The starting design was a 91-residue minibinder set against a largely helical surface of a DUF3572 family protein from Rhodobacterales.

Target sequence: MQRSRQAINREAAEVIGIQALGWLATQDDILMAFLGATGASMDDLRRGATDHAFLASVLGFLGNDDDWIRAFCDEVGLPYEQPMLAMQMLAGPSMMHWT

Starting binder: SEEEEEFRRWLRLIVRQYRFAKLYLGEDPKPVRLAIEKGGEVKLMAVEITEDEVEFFEKILKGEFDPSDEEIREFKRRAIERFRRLREEAQ

Modelled complex:
């Protein structure tokens, strides 16, 4: 579900998603948890970097743990609300029912 | 210093995004795109960079270089100036 208070455009959301994927790839334990939870393979990471739905799934997964969101945002220099705003911009309405 | 910490964060982000693109995506990122916070908004920054420059950034981050190496010292000085300019100009 897209919210009316979008503070981020689609290009910025895409860049944030790619930054999150790159960060996730350096976080061994979190990466393995992501692959296990999603059924994704390492090859899927390669194909997913240009797939907005996949990038949204990465951001959504990070949103399950506030410590992960803080660590990511502190490292890249982003406000803590931006990963979820980016996830919403990338996901669109269809992503909101897959929880 | 605060600026040095920001500069090192900027270097780490560039190196990560470059190496991720080359290794996992099989592509040469031209430019490396970054999203940063400026003035309460997220702004995009594009960093034109080569693999040789990324290698110098990695040496700077690890401290693994000869302190008398003029090429790396001059590269670091120009990189700091570039960081300052891009931070001020981010859109």
């Amino acid at each position: 579900m897209q919210r009316s208070r979008q503070a981020i455009n689609r290009e910025a959301a895409e860049v944030i998603g790619i930054q999150a994927l790159g960060w996730l790839a350096t976080q061994d334990d979190i990466l393995m948890a992501f692959l296990g939870a999603t059924g994704a393979s390492m090859d899927d990471l390669r194909r997913g970097a240009t797939d907005h739905a996949f990038l949204a799934s990465v951001l959504g997964f990070l949103g399950n743990d506030d410590d992960w969101i803080r660590a990511f945002c502190d490292e890249v220099g982003l406000p803590y609300e931006q990963p979820m705003l980016a996830m919403q911009m990338l996901a669109g309405p269809s992503m909101m029912h897959w929880t | 210093s605060e600026e040095e910490e920001e500069f090192r964060r900027w270097l780490r982000l560039i190196v990560r995004q470059y190496r991720f693109a080359k290794l996992y995506l099989g592509e040469d990122p031209k430019p490396v795109r970054l999203a940063i916070e400026k003035g309460g908004e997220v702004k995009l920054m594009a960093v034109e960079i080569t693999e040789d420059e990324v290698e110098f950034f990695e040496k700077i981050l690890k401290g693994e270089f000869d302190p008398s190496d003029e090429e790396i010292r001059e590269f670091k000085r120009r990189a700091i100036e570039r960081f300052r300019r891009l931070r001020e100009e981010a859109q």

The binder's first helix lay across target Gln19 to Thr26, reaching Glu75 at one end and Arg46 at the other. Two binder strands covered target Glu11, Val15 and Ile16 and extended to Pro79. All structures and outcomes here were computed, and none was measured.

## Step 1: R9V

Binder Arg9, in the first helix, rested against target Glu75. R9V was evaluated for its effect on binding, and the prediction was unfavorable. Valine found no stable contact, and binder Leu13 lost target Gln19. The side chain was probably too short to reach.

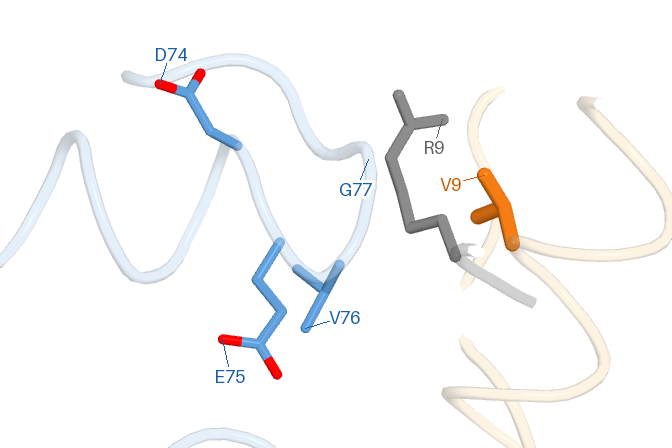
R9V beside target Asp74 to Gly77, with the old side chain gray, the new one orange and target residues blue. Only one of the repeated predictions is pictured each time, with dashes for its possible hydrogen bonds; the discussion ignores those that don't recur across predictions.

## Step 2: E37Y

Binder Glu37, on the first strand, touched target Pro79. The E37Y variant showed better predicted binding and became the running best. Tyrosine kept that contact, while binder Arg9 gained target Gly77 and binder Val42 gained target Ile16. An aromatic face plausibly suited proline's nonpolar ring better than a carboxylate did.

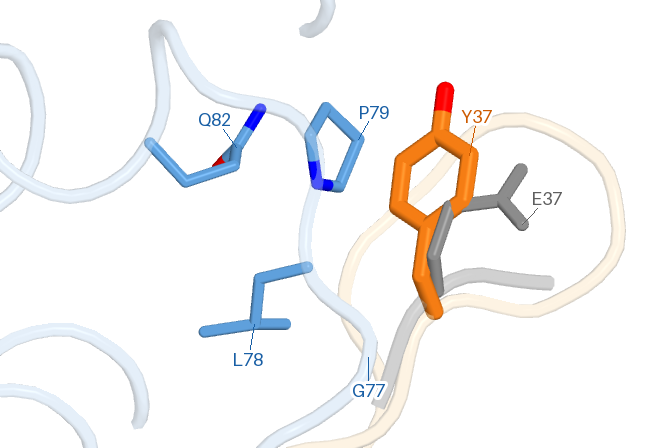
E37Y with target Gly77, Leu78, Pro79 and Gln82.

## Step 3: Y24E+L34A

Binder Tyr24 met target Ala25 and Met42 and made a backbone hydrogen bond to Arg46; binder Leu34 grazed target Val15 and Gln19. Following Y24E+L34A, the modelled complex showed greatly impaired binding. Glu24 kept only the hydrogen bond, Ala34 remained marginal, and binder Ala35 lost target Val15. Either the new charge or the smaller strand residue could have been responsible.

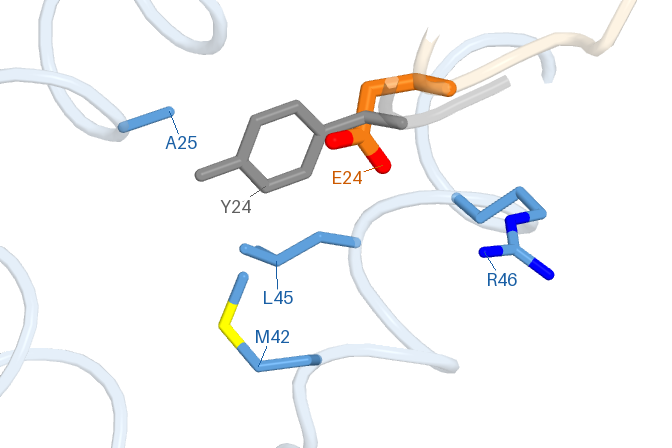
Y24E with target Ala25, Met42, Leu45 and Arg46.

## Step 4: L44I

Binder Leu44, on the second strand, sat against target Glu11, Ala12 and Val15. L44I tended to leave predicted binding alone and was not kept. Isoleucine held the same partners, suggesting that a similar hydrophobic group sufficed, although some neighboring contacts shifted.

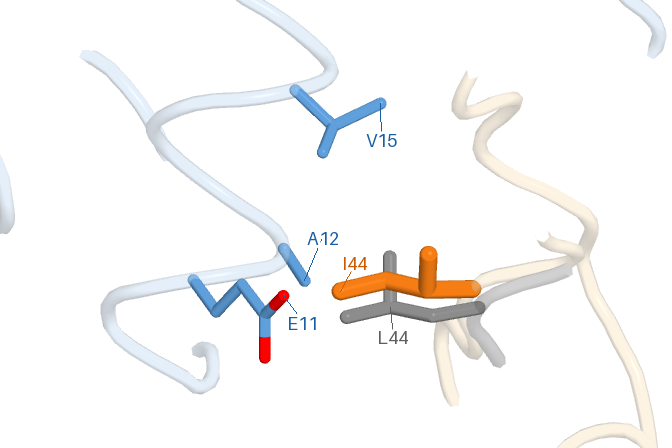
L44I with target Glu11, Ala12 and Val15.

## Step 5: L25F+L44A

Binder Leu25 touched target Arg46 and Ala49, while binder Leu44 covered the patch around target Ala12. Checked in silico, L25F+L44A looked like a major downgrade. Phe25 had no stable partner, and Ala44 reached only target Glu11. Binder Arg33 lost its salt bridge to target Glu11, and binder Ala35 its backbone hydrogen bond to target Gln19. Shrinking position 44 may have loosened the strands, but its effect was not isolated.

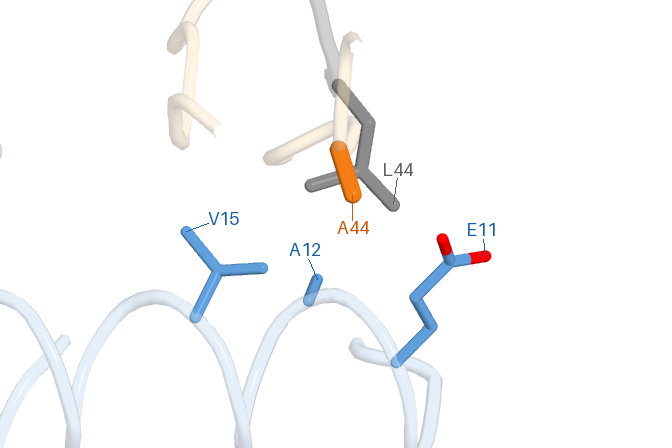
L44A with target Glu11, Ala12 and Val15.

## Step 6: L25K

L25K replaced only the binder leucine lying against target Arg46 and Ala49. This binder was predicted to bind about as tightly as the running best, which stayed in place. Lysine merely brushed both residues, so the leucine's contacts apparently contributed little.

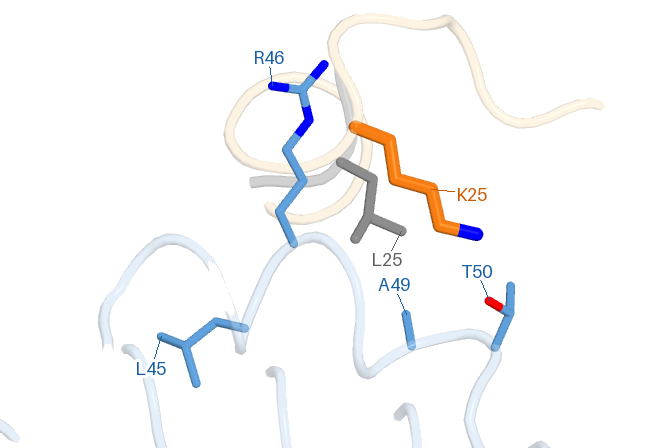
L25K with target Leu45, Arg46, Ala49 and Thr50.

## Step 7: L13A+R16I

In the binder helix, Leu13 touched target Gln19 and Val76. Binder Arg16 lay on target Gly22 and Trp23 and formed a salt bridge with Glu75. The computed call on L13A+R16I was favorable, and both replacements were carried forward.

Ala13 only skimmed target Gln19, while Ile16 settled on target Gly22 and Thr26. Binder Arg12 took over the salt bridge, and binder Leu34 gained target Gln19. Isoleucine may have suited the open surface over glycine, though neither replacement could be credited alone.

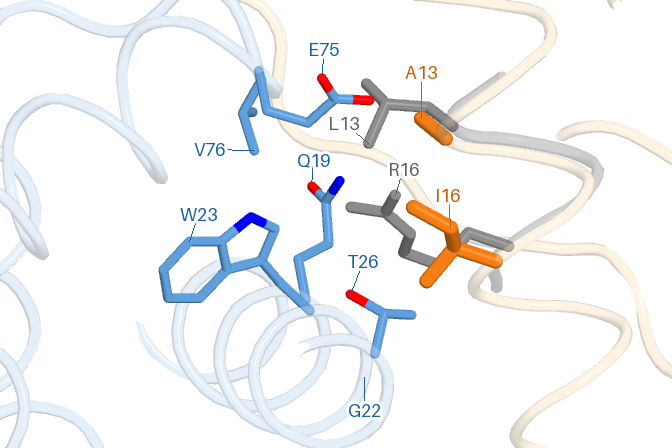
L13A+R16I with target Gln19, Gly22, Trp23, Thr26, Glu75 and Val76.

## Step 8: R9K+Q17Y

Binder Arg9 contacted target Glu75, and binder Gln17 contacted target Gln19. The R9K+Q17Y variant showed much poorer predicted binding. Lys9 made only glancing contacts, Tyr17 switched to target Ile18, and binder Arg12 lost its salt bridge. The bulky ring may have shifted the helix, but the lysine could also have contributed.

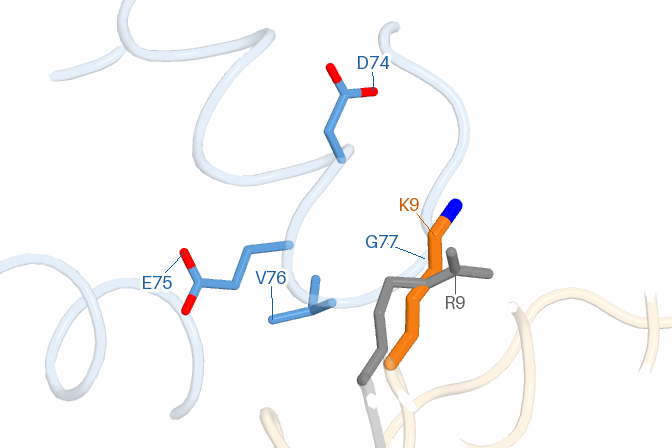
R9K with target Asp74, Glu75, Val76 and Gly77.

## Step 9: R33H+G40I

Binder Arg33 formed salt bridges with target Glu11 and Glu14 and leaned on Val15; Gly40, in a binder loop, had no lasting contact. Following R33H+G40I, the complex showed severely impaired binding in the prediction. The binder could not be placed reliably, so its new contacts were unknown. Losing the positive charge was a plausible cause, as was restricting a flexible loop.

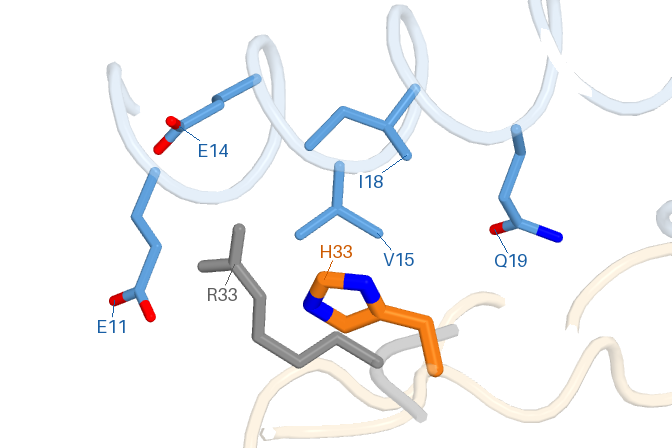
R33H laid onto the earlier design's pose, with target Glu11, Glu14 and Val15.

## Step 10: R12F

Binder Arg12 lay against target Glu75 and paired with its charge. R12F tended to worsen predicted binding. Phenylalanine touched target Trp23, Glu75 and Val76, but the salt bridge was gone, and binder Gln17 and Leu34 both left target Gln19. The extra nonpolar contact apparently did not repay these losses.

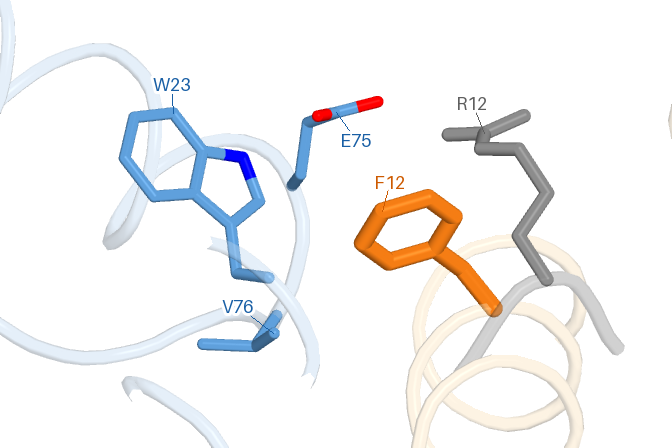
R12F with target Trp23, Glu75 and Val76.

## Step 11: I16N

Binder Ile16 covered target Gly22 and Thr26. In silico, I16N looked like a large downgrade. Asparagine abandoned both for a hydrogen bond to target Glu75, and binder Gln17 and Leu34 again lost target Gln19. This site likely needed nonpolar bulk, which isoleucine and the original arginine's long stem could both supply.

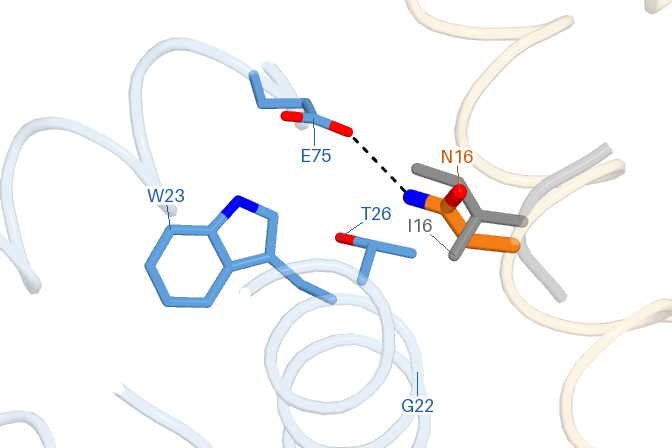
I16N with target Gly22, Trp23, Thr26 and Glu75.

## Step 12: A13Q+Q17M

Binder Ala13 scarcely reached target Gln19, while binder Gln17 rested on it. Following A13Q+Q17M, the binder was expected to bind far less tightly. Gln13 hydrogen-bonded to target Glu75 and touched Val76, and Met17 met target Ile18 and Gln19. Binder Leu34 and Val42 each lost a contact, but others appeared elsewhere, so the contacts did not readily explain the drop.

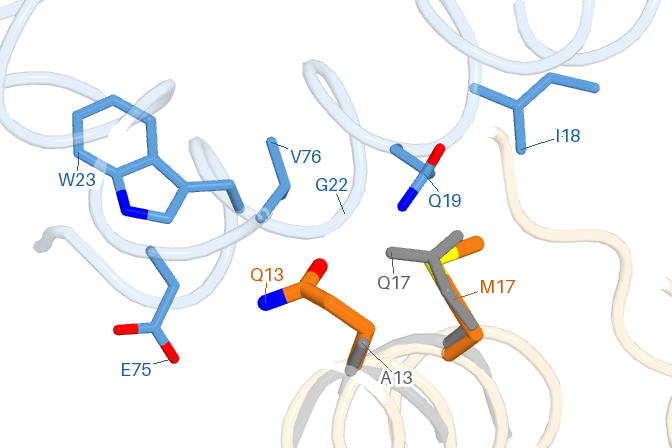
A13Q+Q17M with target Ile18, Gln19, Glu75 and Val76.

## Step 13: L34R

Binder Leu34, on the first strand, lay against target Gln19. L34R was evaluated, and the predicted effect on binding was strongly unfavorable. Arginine instead hydrogen-bonded to the backbone of target Val76. Binder Ile16 lost target Gly22, and binder Val42 lost target Ala12 and Ile16. Accommodating a long, charged side chain probably disturbed both helix and strand packing.

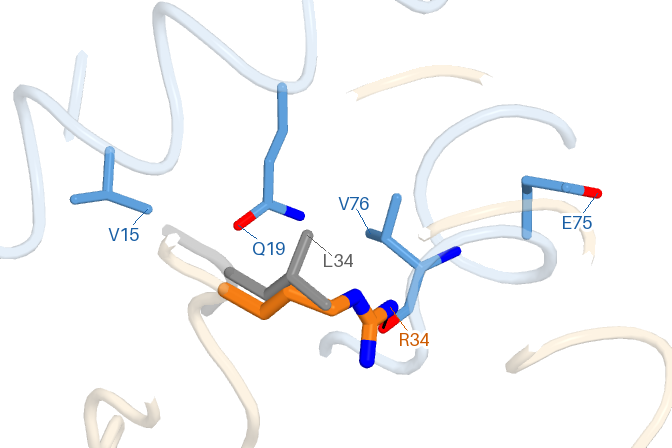
L34R with target Val15, Gln19, Glu75 and Val76.

## Step 14: G26D+A35Y

Binder Gly26 sat in a loop without a regular partner, while binder Ala35 made a backbone hydrogen bond to target Gln19. The G26D+A35Y variant showed far poorer computed binding, and no trustworthy arrangement of the complex emerged. Tyrosine may have been too large where the strand approached the target, although the loop replacement could not be ruled out.

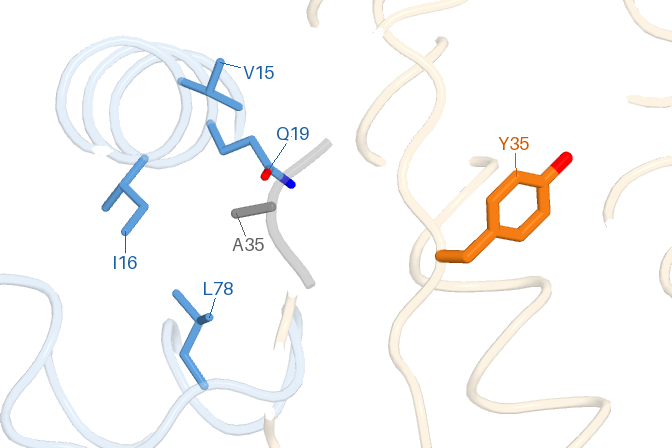
A35Y laid onto the earlier design's pose, with target Val15, Ile16, Gln19 and Leu78.

## Step 15: R9Q+Y24I

Binder Arg9 touched target Glu75, and binder Tyr24 touched target Ala25 and Met42. Following R9Q+Y24I, the modelled complex showed improved binding, and this became the running best. Gln9 hydrogen-bonded to the backbone of target Asp74 and lay along Glu75 to Gly77, while Ile24 only grazed target Arg46. Binder Arg12 gained a hydrogen bond to the backbone of target Glu75. Glutamine's amide plausibly suited the exposed backbone at this target helix end, but neither replacement was tested alone.

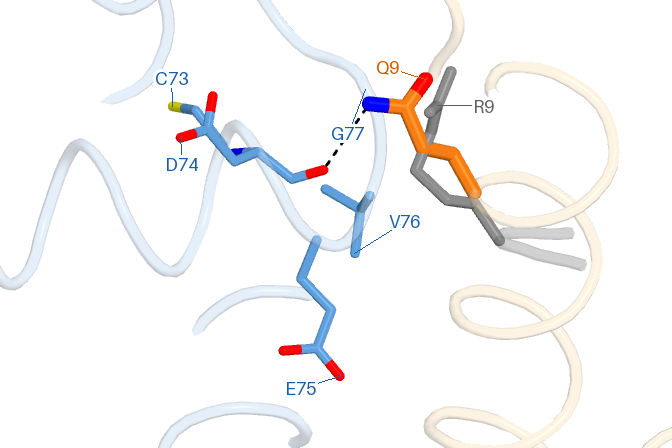
R9Q with target Cys73 to Gly77.

## Step 16: I24K+L44R

Binder Ile24 had little contact with target Arg46, whereas binder Leu44 covered target Glu11, Ala12 and Val15. I24K+L44R tended to worsen predicted binding sharply, and the binder's position became too uncertain to assign contacts. Arginine may have put charge on a mostly nonpolar patch, and lysine may have been repelled by target Arg46.

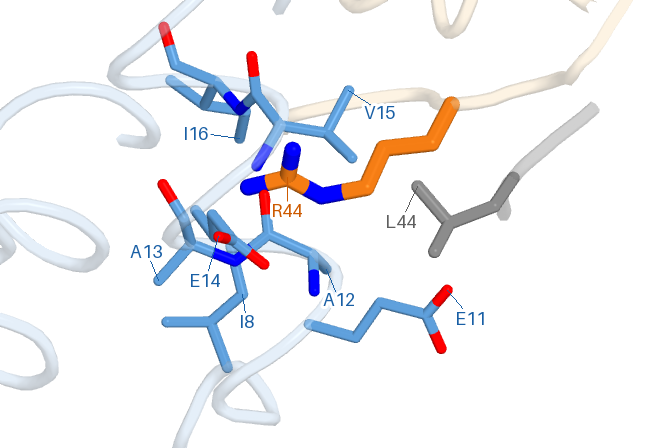
L44R laid onto the earlier design's pose, with target Ile8 and Glu11 to Ile16.

## The final design and what the predictions favor

The best design came from step 15. It carried R9Q+L13A+R16I+Y24I+E37Y and was predicted to bind far better than the start, with a confidently modelled interface.

Final binder: SEEEEEFRQWLRAIVIQYRFAKLILGEDPKPVRLAIYKGGEVKLMAVEITEDEVEFFEKILKGEFDPSDEEIREFKRRAIERFRRLREEAQ

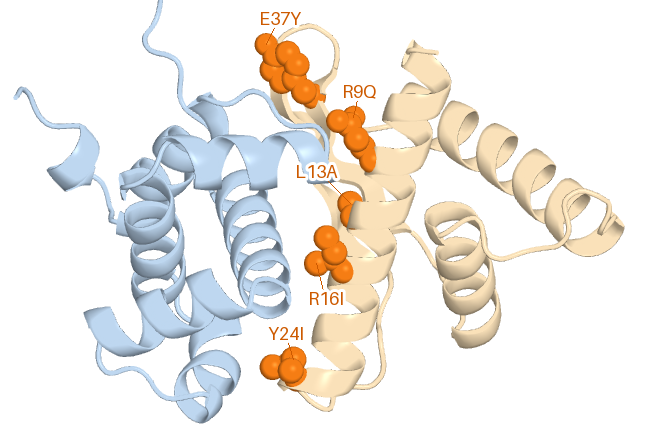
The final complex, with the target pale blue, the binder pale orange and side chains that differ from the start as orange spheres.

Along the binder helix, the predictions favored polar groups at positions 9 and 12, glutamine and arginine, able to hydrogen-bond near target Asp74 and Glu75. They favored a nonpolar side chain at 16 over target Gly22, paired with a small one at 13. Binder Gln17 and Phe20 completed this face, though Phe20 was never varied. Packing at binder positions 24 and 25 appeared more dispensable.

On the binder strands, the favored set was Arg33 facing target Glu11 and Glu14, leucine at 34, a small Ala35 with its backbone hydrogen bond, and tyrosine at 37 against target Pro79. Binder Val42, also never varied, and leucine or isoleucine at 44 supplied nonpolar cover.

The predictions argued against valine at binder position 9, phenylalanine at 12, asparagine at 16 and arginine at 34. On the weaker evidence of paired replacements, they also discouraged replacing binder Gln17 or Arg33, enlarging Ala35, charging position 24, and shrinking or charging position 44. A new hydrogen bond did not rescue variants that gave up packing around target Gly22.